Nanobody design against a Rhodospirillaceae sulfurtransferase

The surface covered by the starting nanobody ran from a target loop and the methionine just beyond it to a short helix bearing valine, alanine and glutamate. The target was a sulfurtransferase from a Rhodospirillaceae bacterium, possibly a single domain of the protein. All structures and binding effects described here were computed, and none was measured.

Target sequence: MKSIAPAAALKLITAKTAMMIDVREADEYDYENIPGSLLQSLSFFDAELFPDLKDKTLIIMCKAGMRSAAVIKQLEEVGYSDIYNLEGGIVAWEEAKFETEGKKYEALDYQI

Starting nanobody: QVQLQESGGGLVEAGGSLRLSCLGSGLTFSNYEMGWFRQAPGKEREFVASIYWLGDLTNYADSVKGRFTISRDNAKNTVYLQMSSLKPEDTAVYYCAGFGFFDDVVWGQGTQVTVSS

The predicted pose of the binder on its target:
Amino acid sequence: MKSIAPAAALKLITAKTAMMIDVREADEYDYENIPGSLLQSLSFFDAELFPDLKDKTLIIMCKAGMRSAAVIKQLEEVGYSDIYNLEGGIVAWEEAKFETEGKKYEALDYQI
Amino acid sequence: QVQLQESGGGLVEAGGSLRLSCLGSGLTFSNYEMGWFRQAPGKEREFVASIYWLGDLTNYADSVKGRFTISRDNAKNTVYLQMSSLKPEDTAVYYCAGFGFFDDVVWGQGTQVTVSS
Repeated sequence: MKSIAPAAALKLITAKTAMMIDVREADEYDYENIPGSLLQSLSFFDAELFPDLKDKTLIIMCKAGMRSAAVIKQLEEVGYSDIYNLEGGIVAWEEAKFETEGKKYEALDYQI
Repeated sequence: QVQLQESGGGLVEAGGSLRLSCLGSGLTFSNYEMGWFRQAPGKEREFVASIYWLGDLTNYADSVKGRFTISRDNAKNTVYLQMSSLKPEDTAVYYCAGFGFFDDVVWGQGTQVTVSS
């Protein structure tokens, strides 16, 4: 299984030469996500229904890299080869001080 | 209170080996994905390795793959990082991390690893 560090991943998604797929749950994504990433929750994942993206470079990510590894294993079984696990997931992304977006940055406005 | 305590850091020659330990207190260890991060002076903290709560899946940064091995002993509430073929660029403070339910991350205080050339 191939992996990619956050700095290298950022370069690829900024250049629009890779697609980042977030396999976490919708609530996790809504709270905080990597800008430009696309949500495809593992709980609804089916490799036969997954869009045919074999001609693209994919970066699969989750919280810490484990859920994304499970998705990559399934996609490799159906012929994906240009596919990478984001090393350490969004936790590592935040530790690298790269940008995130989501309701995390609005949470103080709705303190009830 | 949930806490993580690293140990086993020190000074080691390039090409040498070192084993780090991380003991958890106040947490049910088998409920946590565990990992190691490291921070060199003047740099951001970076991912090293992670391990699933049953120990059946592991993930490594490319920079350490084949040289470092993460493992866990849930009966002892401990995660290990076996480091071999150490390089000066592995010099850093190494942090144990626990990834609980929801977005909770627990960090240890760190242990210094220094690799001399």

Numbering runs sequentially along each chain and follows no antibody scheme. At the start, binder E33 in CDR1 and Y52 in CDR2 lay against target M66, while F99 and V105 in CDR3 met target V91. The framework contributed too: F37 and W107 covered the target's V91 helix, R45 formed a salt bridge with target E95, and F47 rested on target E87 and G88. Every mutation below was made in the binder and compared with the reference, meaning the best design up to that point.

Trial 1 made F101->I in CDR3, and recognition of the target was predicted to continue unaltered. The phenylalanine had no steady contact, and isoleucine only grazed target E28, K63 and R67. Little was lost or gained, and the starting design remained the reference.

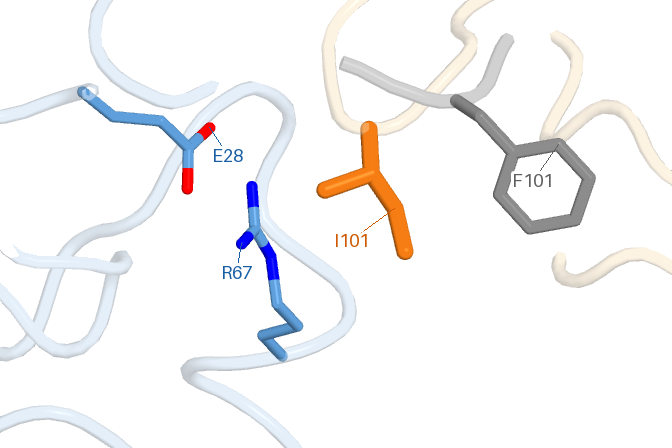
F101->I near target E28 and R67, with the old binder laid onto the new pose, the old side chain gray, the new one orange and target residues blue. Each close-up shows one of several predicted models, with close polar atoms joined by dashes; the description keeps to bonds found in a majority of the models.

In trial 2, predicted binding under D103->S in CDR3 was preserved. The aspartate had only brushed target K63, whereas the serine variant made a backbone hydrogen bond to it. That bond brought no evident benefit, and the mutation was not kept.

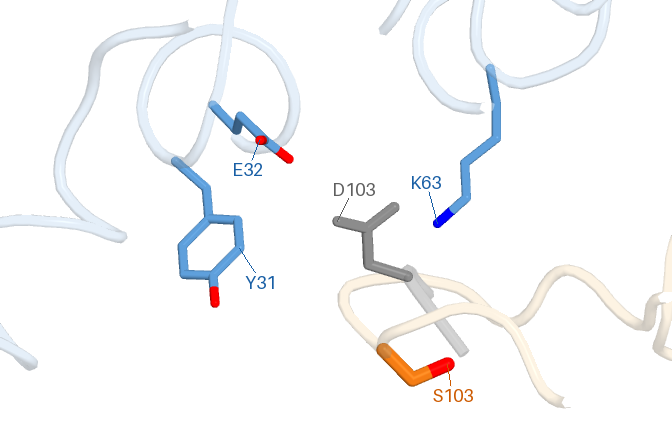
D103->S with target Y31, E32 and K63.

Trial 3 tested Y52->V in CDR2, and the computed verdict was detrimental. Tyrosine had rested on target M66, but with valine the binder could no longer be placed reliably. A short, branched, nonpolar side chain may have been a poor partner for this site. The tyrosine stayed.

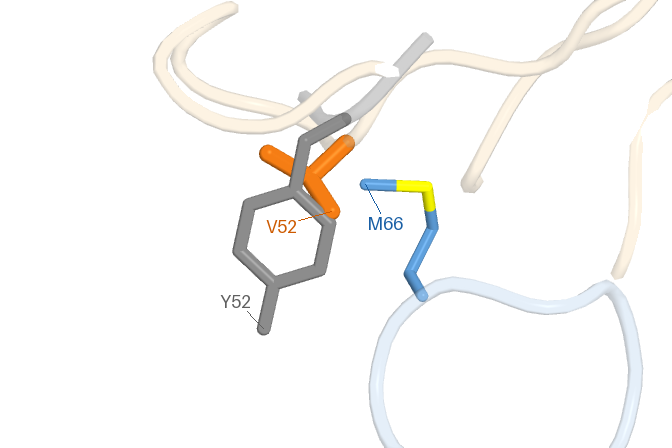
Y52->V beside target M66.

The predicted outcome of S50->K in CDR2, trial 4, was a loss of binding. Serine had sat at the edge of contact with target A64 and M66, and the lysine variant had no dependable binding mode. Its length could have crowded the loop, and its charge could have been unwelcome near target K63 and R67. It was dropped.

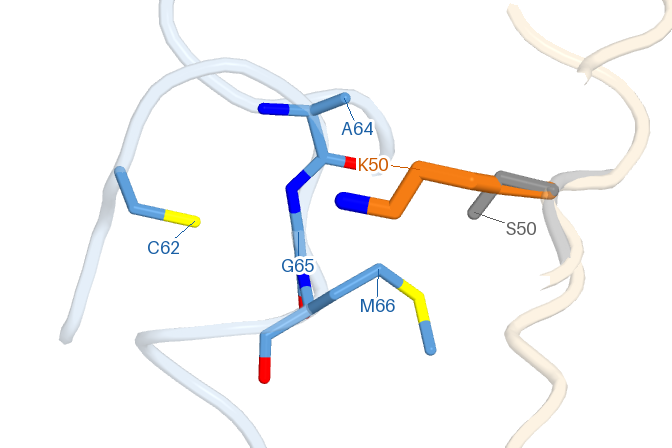
S50->K laid onto the earlier pose, with target C62, A64, G65 and M66.

In a word, S50->R in trial 5 was modelled as worse. The serine's light touch on target A64 and M66 again gave way to an uncertain placement. Arginine shares lysine's length and positive charge, so these trials could not separate crowding from repulsion. The reference was unchanged.

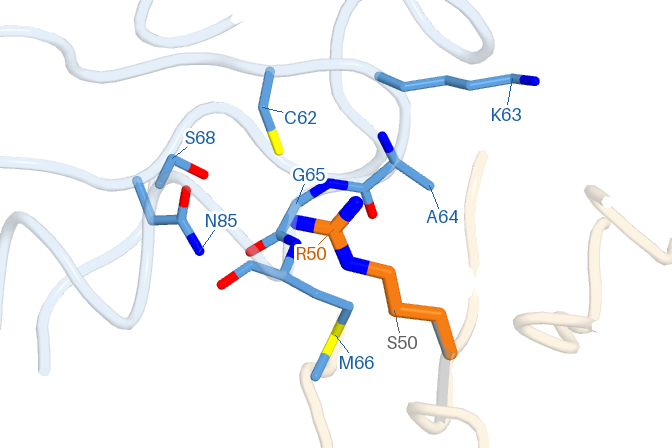
S50->R laid onto the earlier pose, with target C62 through M66, S68 and N85.

Trial 6 combined N59->Q in CDR2 with G100->E in CDR3, and recognition was predicted to improve. Asparagine had skimmed target A64 through M66, N85, E87 and G88, while the longer glutamine settled against G65 and M66. Position 100 went from a faint contact with target K63 to a backbone hydrogen bond, and binder F101 gained one to the same residue. Closer packing, a better positioned CDR3 or an acid near the lysine could each have helped, but neither mutation was tested alone. The pair became the new reference.

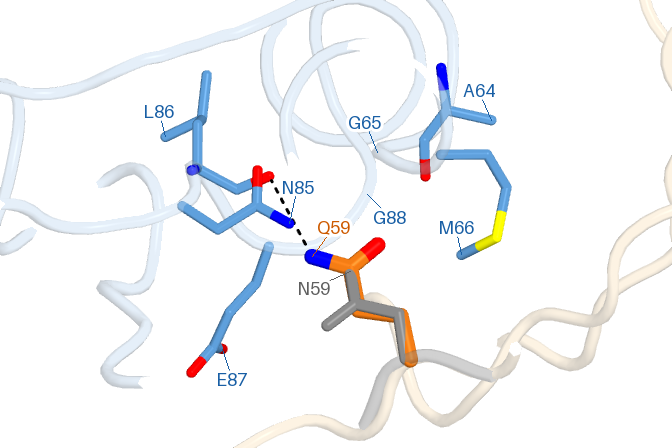
N59->Q with target A64 through M66 and N85 through G88.

Under F99->Y in CDR3, trial 7, binding was predicted to hold steady. Both rings lay against target A64 and V91, so the hydroxyl added no new partner. Elsewhere, binder K65 lost a hydrogen bond to the backbone of target M1, and binder F102 left target D27, without apparent cost. Phenylalanine was retained.

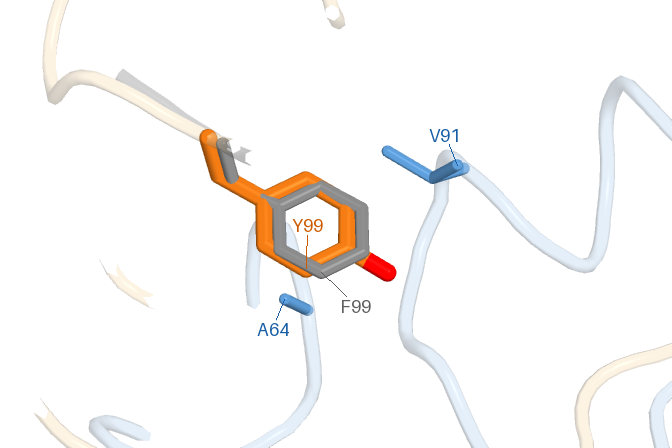
F99->Y with target A64 and V91.

Trial 8 paired E33->I in CDR1 with Y52->F in CDR2, and the computed verdict was severely detrimental. Both original residues had pressed on target M66, and the double variant could not be positioned with confidence. Removing a carboxylate and a hydroxyl together suggested that this site needed polar groups despite its methionine, although the blame could not be divided. Neither mutation was kept.

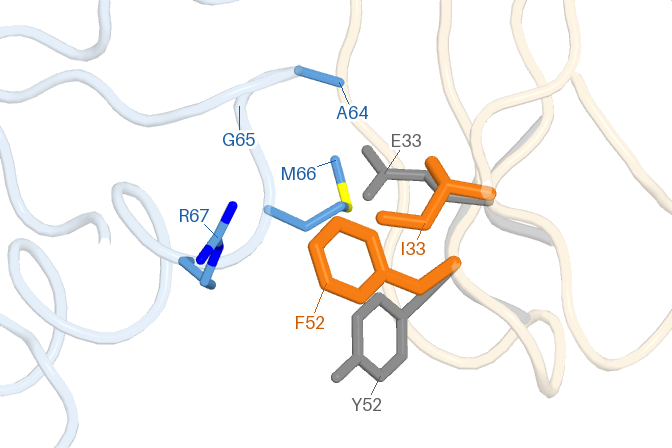
E33->I and Y52->F laid onto the earlier pose, with target A64 through R67.

The predicted outcome of F102->N in CDR3, trial 9, was no real change in binding. The ring had leaned on target D27 and E28, whereas asparagine made only glancing contact with them and K63. Binder F101 also lost its backbone hydrogen bond to target K63. These contacts appeared dispensable, and the reference stood.

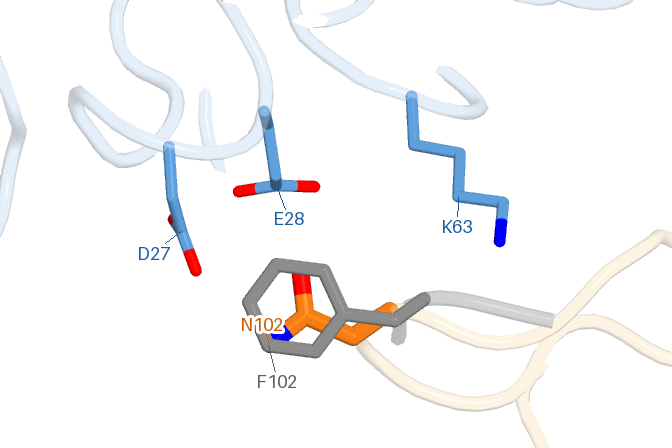
F102->N with target D27, E28 and K63.

F101->M, in trial 10, was best summed up as neutral in the prediction. Phenylalanine in this reference lay against target E25, E28 and R67. Methionine gave up that packing but kept the backbone hydrogen bond to target K63, which needs no particular side chain. The ring seemed to add little on this charged patch, and the mutation was set aside.

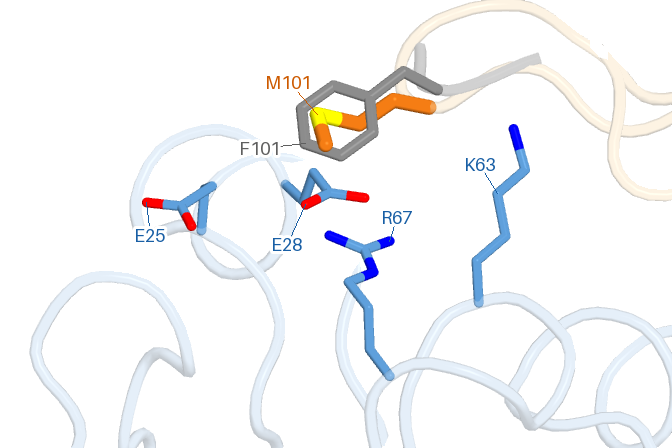
F101->M with target E25, E28, K63 and R67.

When S50->R was made on the updated reference in trial 11, predicted recognition deteriorated sharply. The serine still only brushed target A64 and M66, and arginine again left no reliable pose. The mutations at 59 and 100 had evidently not made a long, basic residue acceptable here, so serine stayed.

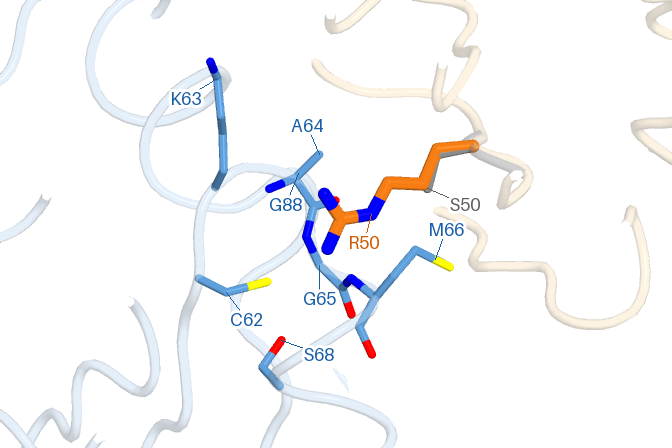
S50->R laid onto the earlier pose, with target C62 through M66, S68 and G88.

In trial 12, modelled binding under E33->A was greatly impaired. Glutamate had lain against target M66, and trimming it to a methyl group left the binder without a credible placement. Since the variant with the larger isoleucine had also fared badly, the carboxylate probably mattered as well as the bulk, though that variant carried a second mutation. E33 was retained.

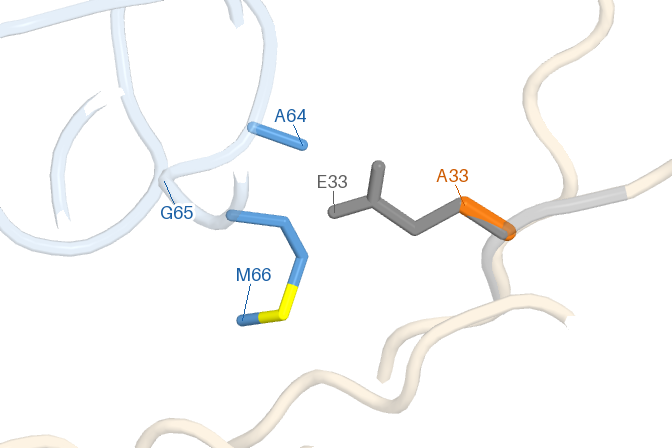
E33->A laid onto the earlier pose, with target A64, G65 and M66.

Trial 13 tested L57->M in CDR2, and the computed verdict was beneficial. Both side chains rested on target M66, so the contacts alone did not explain the gain. An unbranched, flexible methionine may have fitted that surface more closely. This variant became the reference.

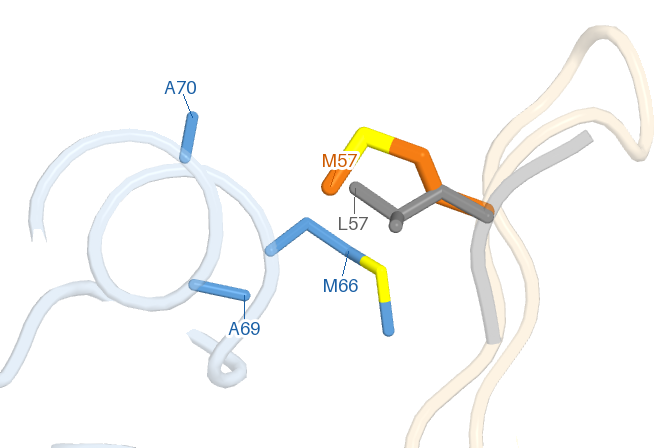
L57->M with target M66, A69 and A70.

Trial 14 returned to F101->I, and the predicted outcome was essentially unchanged binding. The backbone hydrogen bond to target K63 survived, and isoleucine added packing against target E28. Again the choice of hydrophobic side chain seemed to matter little, and the mutation was not adopted.

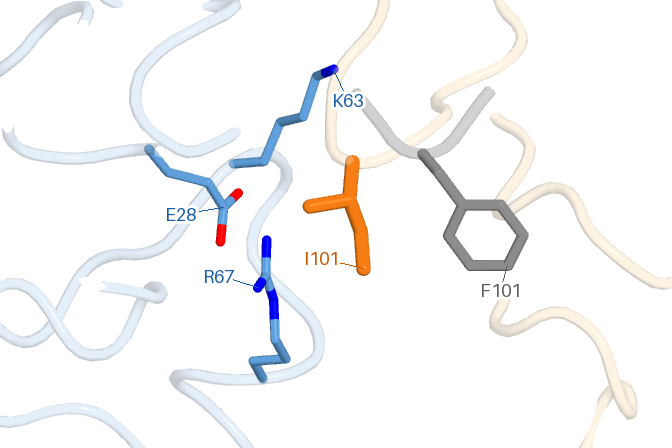
F101->I with target E28, K63 and R67.

For Y52->D in trial 15, the one-word prediction was better. Aspartate lay against target M66 as tyrosine had, so the ring was not required. Valine had done worse in the starting design, which argued against small size alone as the explanation. A polar group may have suited the position, and a negative charge may have complemented nearby target K63 and R67, though no salt bridge appeared. D52 joined the reference.

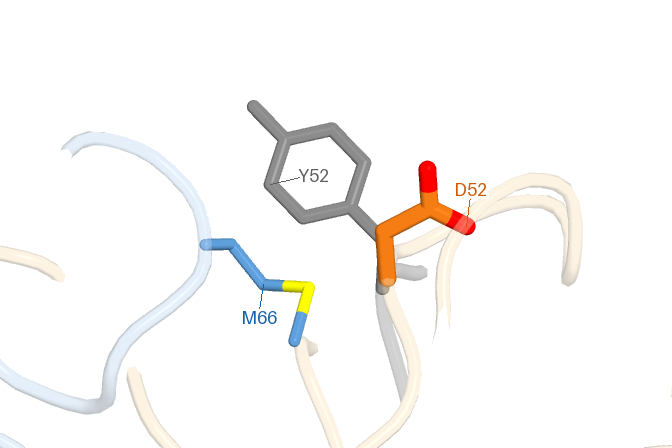
Y52->D beside target M66.

With F101->I made on that reference in trial 16, recognition was expected to stay about the same. Phenylalanine had touched target R67 and made the backbone hydrogen bond to K63. Isoleucine lost the bond but lay against target E28 and R67. The exchange appeared even, and F101 remained.

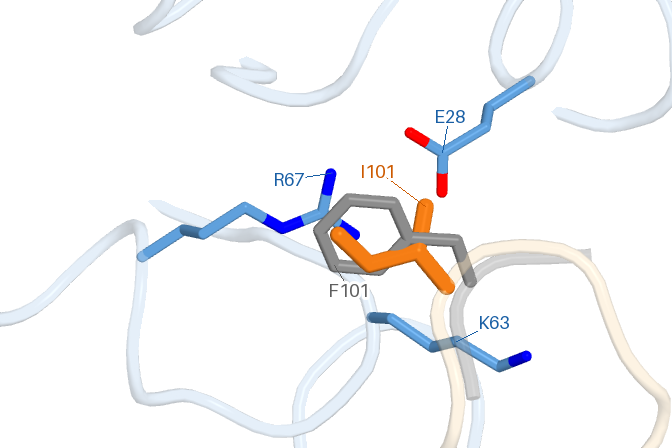
F101->I with target E28, K63 and R67.

In trial 17, predicted binding under S50->D was improved. Where serine had hardly reached target A64 and M66, aspartate sat firmly against both. Binder E33 also gained hydrogen bonds to the backbone of target G65 and M66, and binder W53 came to rest on M66. Backbone NH groups at the start of a helix are good partners for a carboxylate, and D50 may have helped seat the loop against E33. A preference for a short acid also fitted the lysine and arginine results. The mutation was carried forward.

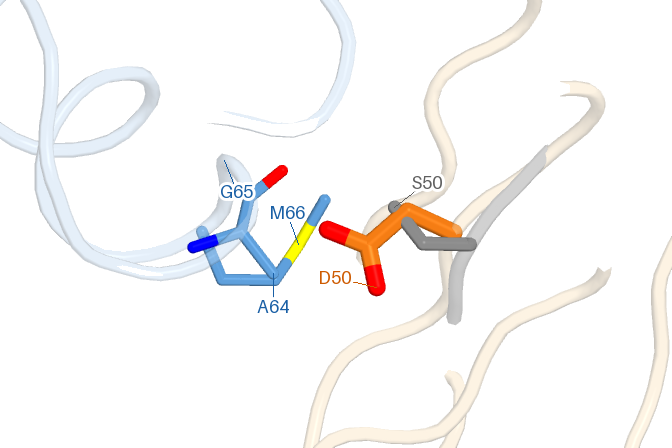
S50->D with target A64, G65 and M66.

Trial 18 revisited F99->Y, and the computed verdict was detrimental. The ring still met target A64 and V91, but binder E33 lost its hydrogen bonds to the target backbone and binder D50 lost its packing on A64. The hydroxyl may have disturbed an arrangement that had not yet formed in trial 7, when the same mutation was tolerated. F99 was kept.

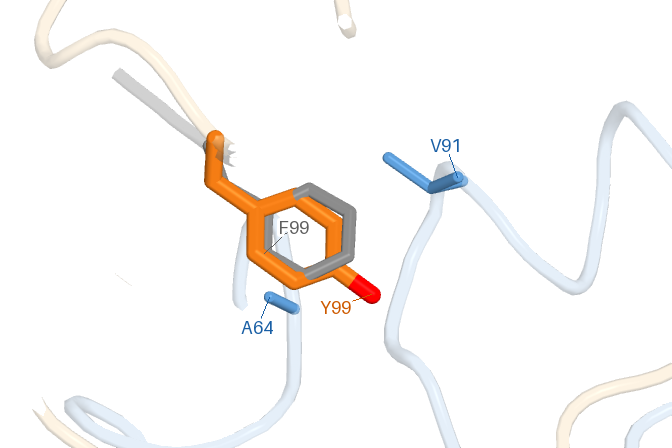
F99->Y with target A64 and V91.

The predicted outcome of I51->V in CDR2, trial 19, was no appreciable change in binding. Both residues were only marginally in touch with target M66. Binder D50 lost its packing on target A64, and F101 its packing on target E28, without evident penalty. This hinted that the lost E33 hydrogen bonds had mattered more in the previous trial. The reference was unchanged.

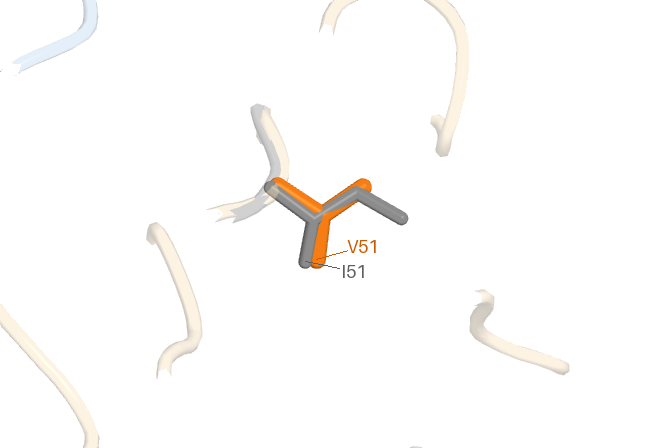
I51->V, with no target residue close enough to be drawn.

The best design overall came from trial 17 and carried S50->D, Y52->D, L57->M, N59->Q and G100->E. It was predicted to bind far better than the start, with a confidently modelled interface.

Final nanobody: QVQLQESGGGLVEAGGSLRLSCLGSGLTFSNYEMGWFRQAPGKEREFVADIDWLGDMTQYADSVKGRFTISRDNAKNTVYLQMSSLKPEDTAVYYCAGFEFFDDVVWGQGTQVTVSS

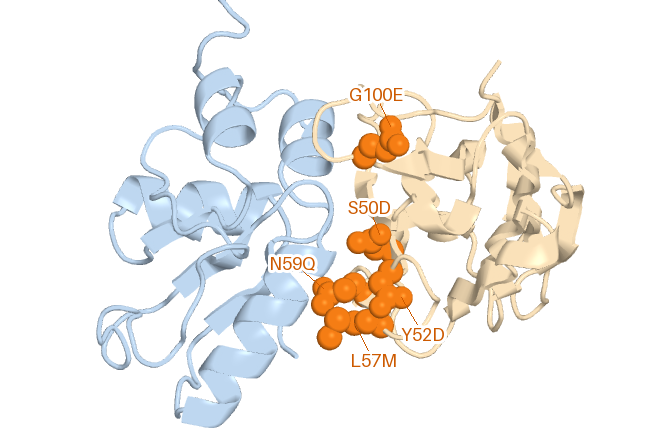
The final complex, with the target pale blue, the binder pale orange and the side chains that differ from the start as orange spheres.

The predictions favored a binder that surrounded target M66 and offered acidic groups to the loop around it. That meant glutamate at binder 33 to engage the backbone of target G65 and M66, and short aspartates at 50 and 52, with W53 alongside. Flexible methionine was favored at 57, where it finally lay against target M66, A69 and K73. Binder Q59, which ended up hydrogen bonded to target N85, and E100, with its backbone bond to target K63, were supported only as a pair. Phenylalanine was preferred at 99, against target A64 and V91. Binder F37, V105 and W107 on the target's V91 helix, F47 on target E87 and G88, and the R45 salt bridge to target E95 were present at both start and finish but were never varied.

The predictions disfavored long, basic side chains at binder 50, removal of the glutamate at 33, valine at 52, and tyrosine at 99 once the acidic cluster was in place. Positions 51 and 101 through 103 tolerated the substitutions tried but offered no predicted gain.